# Fitting a minibinder to a DUF1617 protein

A surface that mixes greasy and charged side chains poses a chemical problem: a binder must cover the nonpolar patches without stripping water from polar groups it cannot pair. Here that surface is the mostly helical face of a DUF1617 family protein from Paenibacillus, and the binder has 94 residues in four helices. Every structure and binding outcome below is computed, not measured.

Target: MKKIKFFIHELEYALLFLYELKLIDYHSRMKTRFIKLLTDRFQQYKEEYLELVKEHAHLDENGEPLLIEDGSHNRYDIKDMDKFKLALIPLLEEEFIIDINEHNQKMIQSVTESILHCGLSFGGQDQFLYESLCSKFEELLEAECSNKSN

Starting binder: MSKKKKDDFDDLEEFLKELKKNSKKTDPESEKEIKELLKEAKKKIKELAKTLDKKEFEKEAKLIAADLFIKLESLGNFHEVYTQFHKIIEKYEN

A model of the two together, with the target as the first chain:
Amino acid sequence: MKKIKFFIHELEYALLFLYELKLIDYHSRMKTRFIKLLTDRFQQYKEEYLELVKEHAHLDENGEPLLIEDGSHNRYDIKDMDKFKLALIPLLEEEFIIDINEHNQKMIQSVTESILHCGLSFGGQDQFLYESLCSKFEELLEAECSNKSN
Amino acid sequence: MSKKKKDDFDDLEEFLKELKKNSKKTDPESEKEIKELLKEAKKKIKELAKTLDKKEFEKEAKLIAADLFIKLESLGNFHEVYTQFHKIIEKYEN
């Protein structure tokens, strides 16, 4: 089997979950390498997101997106919100695919065990998000079990 | 080259700290606004599920989720809200 897939919009939770997950020794090192992998892709997305905002927002004198006050916080002054939303959806739904091979399989196995057996309690929205994260790694385990029955 | 490698780990920690810092806005007015926006988006999607076919529902529901994400971004990092709504949309497609 072979692949882990993340939509771009799934990377933030995965990063925060792994960053806060307390592990020791080998598992901590493997988690850190996996975080690096996800972070590199998420940072690329953030650059693409800023470029998309610059395309659709009013800009200041320096070419940066103009911020306007909205109550206690600021927001980008988007020219055509419908057009921006239509462009944003495919950006958020881009896929990041990690092929599993002989060079990374031990890292992936370590991360899988660390996520699935983290021993933490979840409620509310976190419960849903944690299950979604788990399902990506459980599919790997189920594929292995099916191929090696008995 | 060694500066690049050292900067990569320092940059990673700083990025993760900033990501965590921005993942929650806790002032009472922002929390109220977030709850109201979530409630309204869920209501709109539920109504669309009753009235639109599968393909039209997916299109319109994703626009609602994207709109919600855009509104919430000014309050913090909320990609996880888009994830949750993406899963809600999948539920109604099946």

Residues belong to the binder unless marked as the target's. Each step mutates the current lead, initially the starting binder, and is compared with it.

## Polar and nonpolar contacts across the face

Step 1 is Y82F. On helix 4, Y82 rests against target H9 and L92 and hydrogen-bonds to target E93. The mutation seems to hurt predicted binding. Phenylalanine keeps the first two neighbors but loses the glutamate, suggesting that the hydroxyl matters.

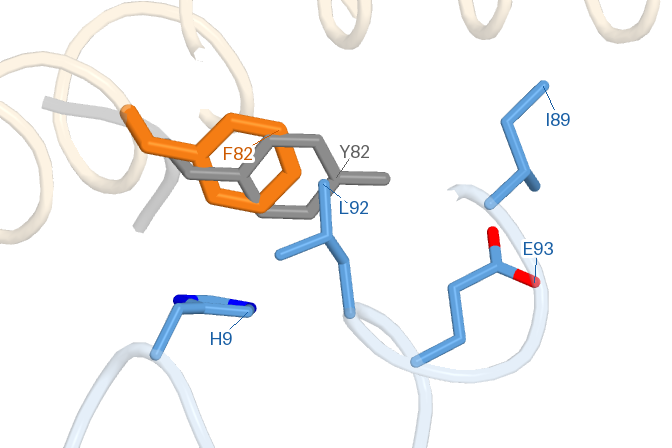
Y82F near target H9, L92 and E93, with the old side chain gray, the new one orange and target residues blue. Here and below, any dashes link polar atoms that lie close in one sampled model; some don't hold up in repeat predictions, and the text doesn't count them.

Step 2 combines K20A, E33K, F69R and K87P. K20 pairs with target E20, F69 lies against target Y49, L88 and L92, and E33 and K87 graze target H73 and S132, respectively. With these mutations, predicted affinity falls. The salt bridge disappears, and R69 trades much of the ring's packing for a hydrogen bond to target Y45. Proline may also strain helix 4, so the blame cannot be assigned.

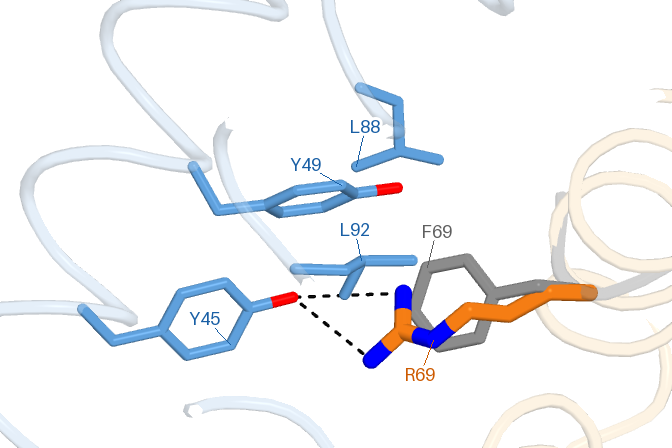
F69R among target Y45, Y49, L88 and L92.

Step 3 is S74D, on helix 3, where serine hydrogen-bonds to target H73 and touches target R75. As a result, modeled affinity is lost. D74 forms a salt bridge with that arginine, but distant hydrogen bonds to target Y19 and Q125 vanish. The new pair may not repay the cost of dehydrating a carboxylate.

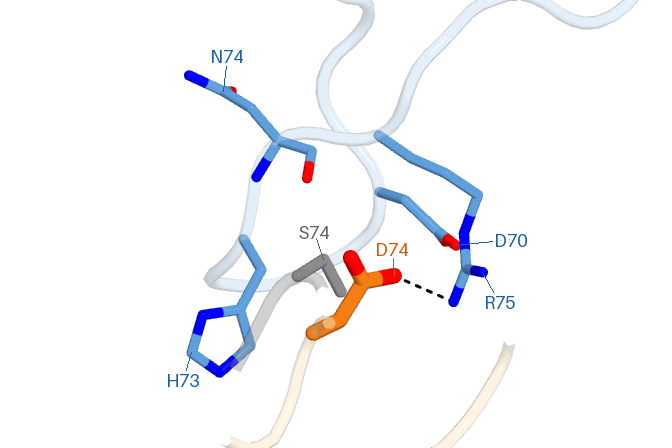
S74D beside target H73 and R75.

Step 4 brings S23N, D67N, E73R and Q84R. S23 brushes target L16, D67 pairs with target K85, and E73 and Q84 hydrogen-bond to target Y49 and Q125, respectively. The set seems to hurt predicted binding badly. No reliable bound arrangement emerges, though added positive charge near target R75 and K85 is a possible cause.

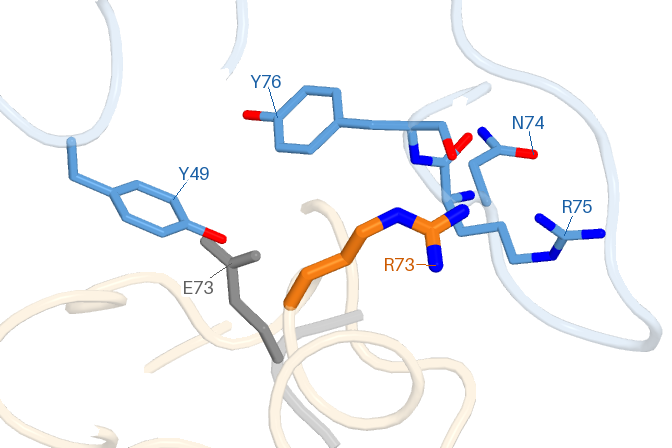
E73R, overlaid on the earlier design's pose, near target Y49 and R75.

Step 5 makes L12I, K17N, E33Q and L63R. L12 sits against target I35, K36 and T39, and L63 against target L86 and I89, while K17 and E33 skim target Y19 and H73, respectively. When these go in, predicted affinity falls steeply. N17 gains a hydrogen bond to target Y19, but I12 loses target I35 and R63 loses target I89. Poorer nonpolar packing plausibly outweighs the gain.

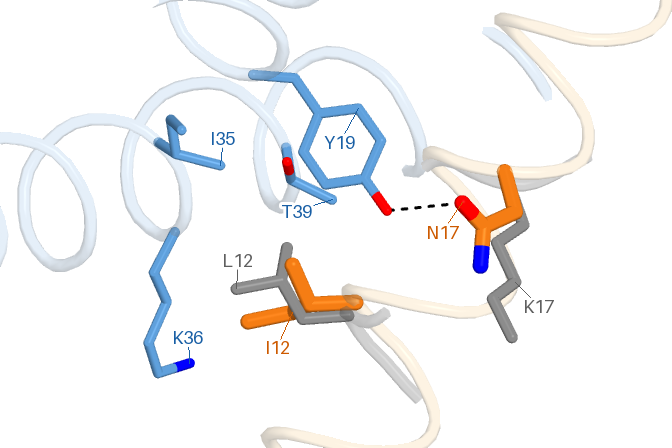
L12I and K17N with target Y19, I35, K36 and T39.

## Helix 1 and its neighbors

Step 6 is L38T, on helix 2, where leucine only grazes target Q125. Modeled affinity is gained, and this design becomes the current lead. T38 has no lasting target contact, while F9 now reaches target T32 and N77 loses its hydrogen bond to target E12. These contacts do not clearly explain the gain.

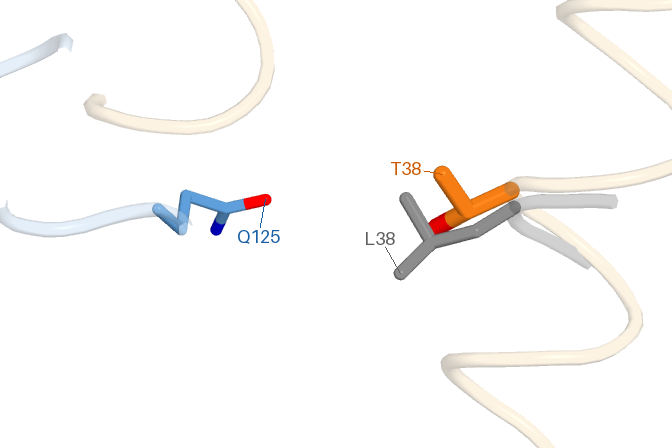
L38T near target Q125.

Step 7 is L16T. The leucine nestles among target L15, Y19 and I35. This one seems to hurt predicted binding. Threonine retains only the tyrosine contact, probably because it is too short and polar to fill this patch.

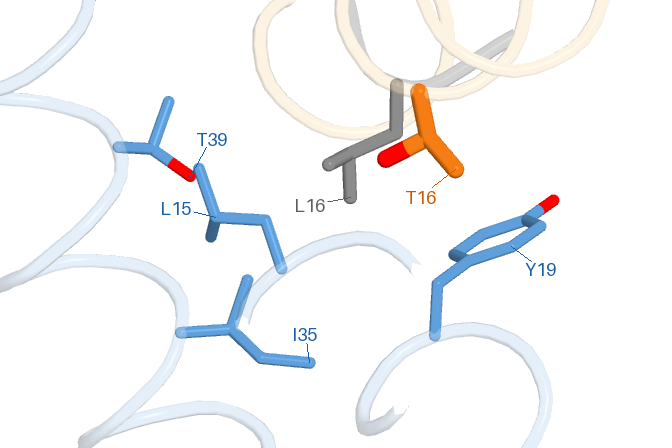
L16T beside target L15, Y19 and I35.

Step 8 is K20V, replacing the partner of target E20. With valine there, predicted affinity falls. V20 makes no lasting contact, and helix 1 shifts from target I35 and K36 toward target Q125 and F128. The salt bridge may help position that helix.

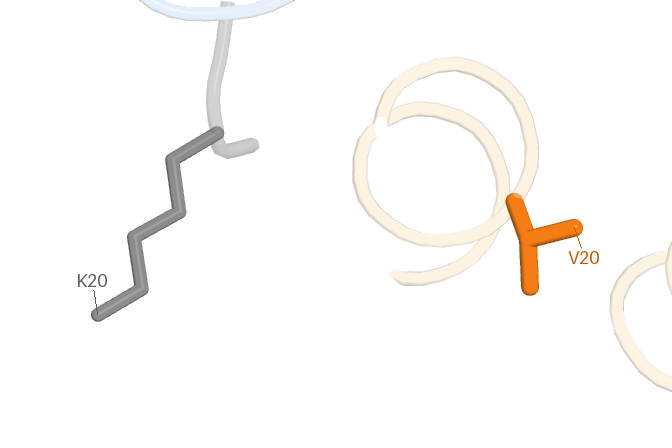
K20V, with the old binder overlaid on the new pose and no target residue close enough to draw.

Step 9 joins F15L, K62F, A66Q and Y82L. F15 covers target T39, F42, Q43 and K46, A66 fits against target K85 and I89, and K62 and Y82 both engage target E93. A great deal of modeled affinity is lost. The complex has no dependable arrangement to inspect, but shrinking two rings, crowding a small position and removing that glutamate's partners could all contribute.

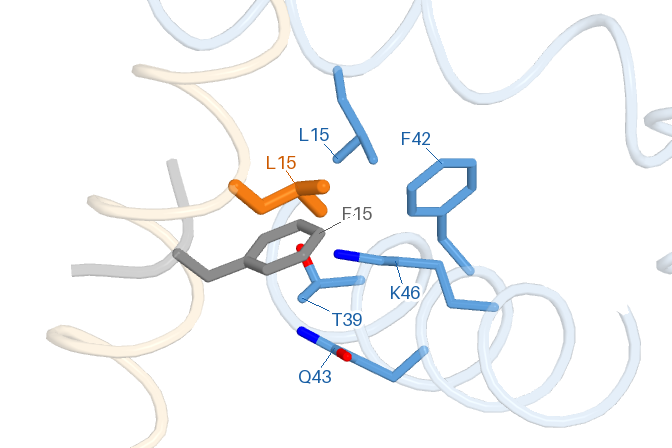
F15L with target T39, F42, Q43 and K46.

Step 10 is F9L, where the ring leans on target T32. The mutation seems neutral for predicted binding, and the current lead stays. Leucine hardly reaches that threonine, so the contact is probably dispensable.

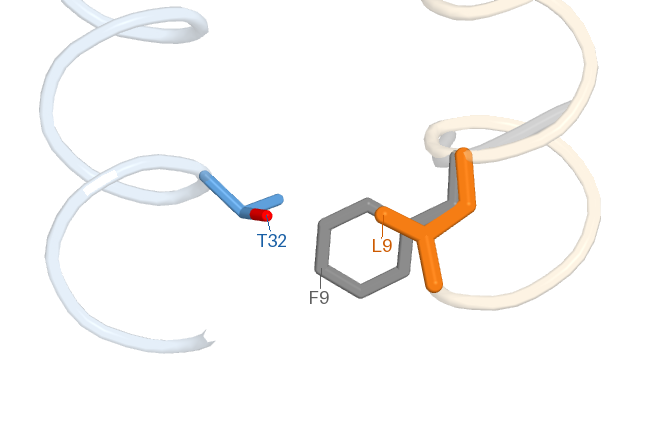
F9L beside target T32.

## Around the target's aromatic residues

Step 11 combines E13A, E73H, H86F and I88L. E13 now only brushes target Y19, E73 hydrogen-bonds to target Y49, H86 touches target F7 and H9, and I88 has no regular target partner. When these go in, predicted affinity rises, making this the current lead. H73 packs against target Y49 without the hydrogen bond, F86 adds contact with target E93, and N77 again bonds to target E12. A13 and L88 make no lasting target contact. Better ring packing or less negative charge could help, but no mutation can be credited alone.

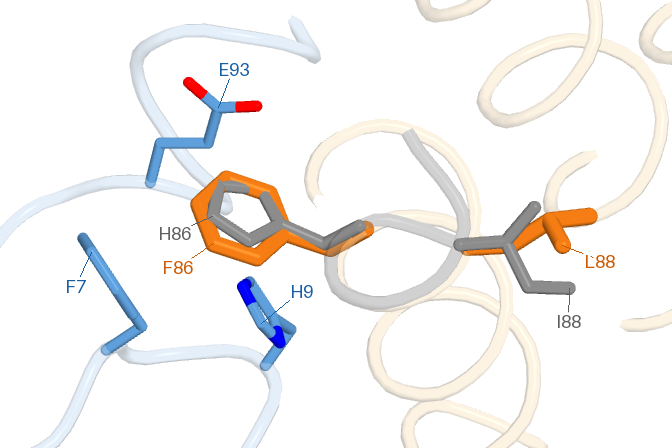
H86F and I88L, with target F7, H9 and E93.

Step 12 is L19R, on helix 1, where leucine contacts target E12, L15, L16 and F42. As a result, modeled affinity is lost. Arginine pairs with target E12 but gives up target L15 and F42, suggesting that nonpolar coverage is worth more here than a salt bridge.

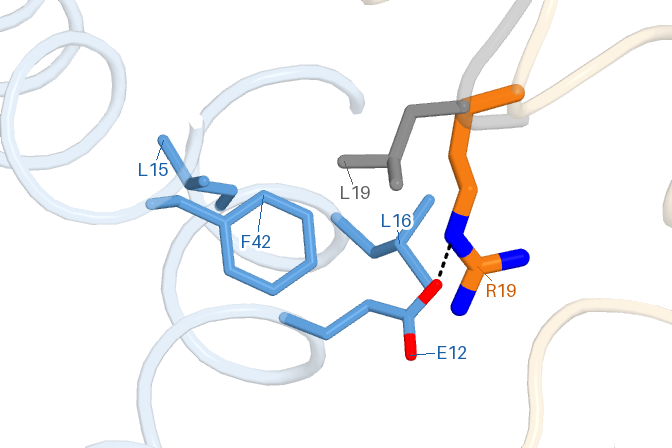
L19R among target E12, L15, L16 and F42.

Step 13 makes F15H, D67Q, H73R and Y82V. F15 spans the patch around target F42, D67 pairs with target K85, H73 lies on target Y49, and Y82 contacts target H9, L92 and E93. Together they seem to hurt predicted binding severely. H15 keeps only target Q43, and V82 only target H9. Q67 loses the salt bridge, while R73 still touches the tyrosine. Losses across three helices probably add up.

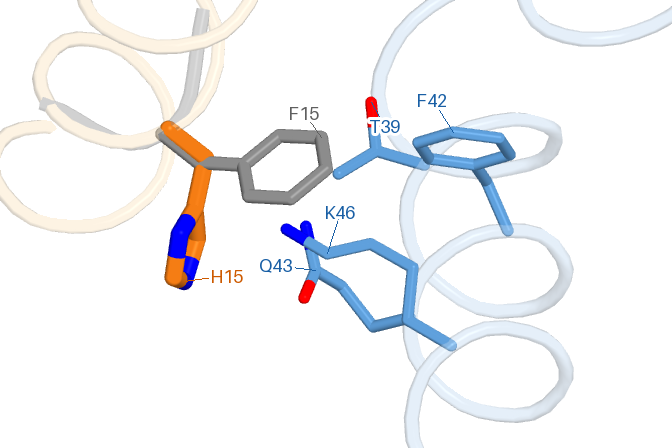
F15H with target T39, F42, Q43 and K46.

## The rim and helix 1

Step 14 is E33Y, on helix 2, where glutamate sits near the like-charged target D70. With tyrosine there, predicted affinity holds, and the current lead is kept. Y33 just grazes target H73, and some hydrogen bonds elsewhere disappear. Either the repulsion is weak or those losses offset its removal.

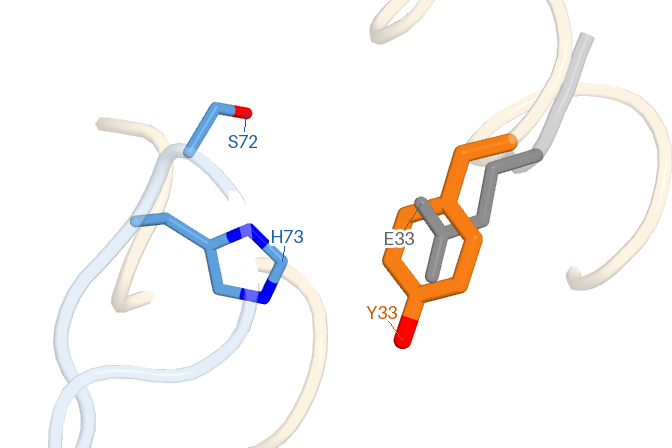
E33Y near target S72 and H73.

Step 15 is K4G, early in helix 1, where lysine has no regular target partner. Modeled affinity is neither gained nor lost, so the mutation is not kept. Glycine also stays clear of the target, which likely explains the tolerance.

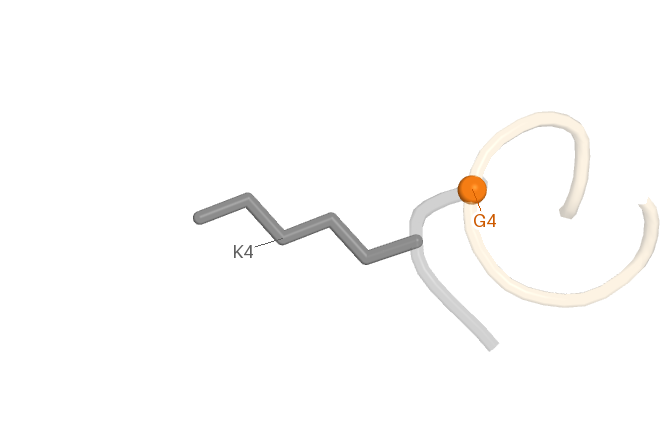
K4G, with no target residue close enough to draw.

Step 16 is L19F, at the leucine facing target E12, L15, L16 and F42. The mutation seems neutral for predicted binding and is not carried forward. Phenylalanine keeps all those neighbors. Set beside L19R, this suggests that nonpolar character matters more than exact shape.

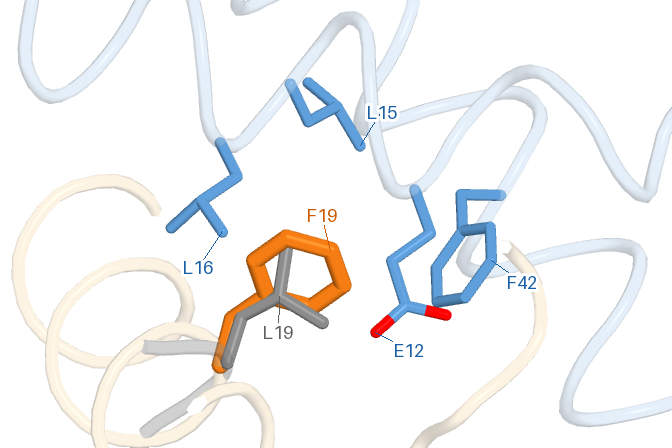
L19F among target E12, L15, L16 and F42.

## What this target wants

The best design comes from step 11. It carries E13A, L38T, E73H, H86F and I88L, and is predicted to bind far better than the start.

Final binder: MSKKKKDDFDDLAEFLKELKKNSKKTDPESEKEIKELTKEAKKKIKELAKTLDKKEFEKEAKLIAADLFIKLHSLGNFHEVYTQFFKLIEKYEN

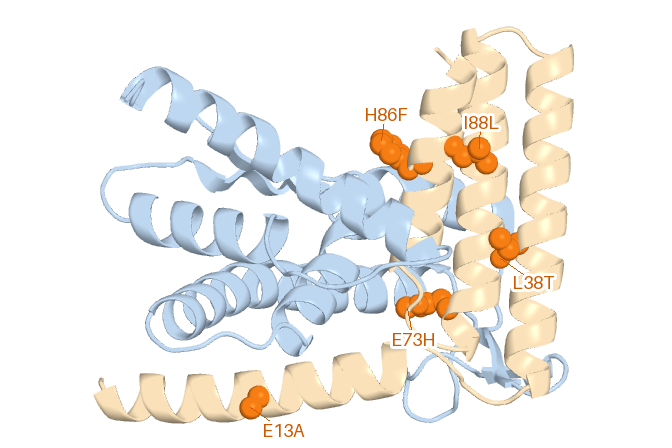
The final complex, with the target pale blue, the binder pale orange and side chains that differ from the start as orange spheres.

On helix 1, the predictions favor nonpolar coverage of target L15, I35 and F42: leucine at 16, leucine or phenylalanine at 19 and, judging from combined mutations, L12 and F15. On helix 3, L63, A66, F69 and I70 cover the patch around target L86, L88 and I89, though none is tested alone. H73 and F86 supply rings beside target Y49 and F7, with support only as part of a group.

Among polar contacts, the predictions favor K20 opposite target E20, a small neutral S74 beside target H73, and the Y82 hydroxyl at target E93. The best model also pairs K62 with target E93 and D67 with target K85, while N77 and H79 bond to target E12 and T83 to target H9, though their separate worth is unknown.

Positions 4, 9 and 33 appear forgiving, and threonine is favored over leucine at 38 for unclear reasons. The predictions argue against shrinking the central nonpolar side chains, removing established polar partners, or adding a charge merely because it can form a salt bridge.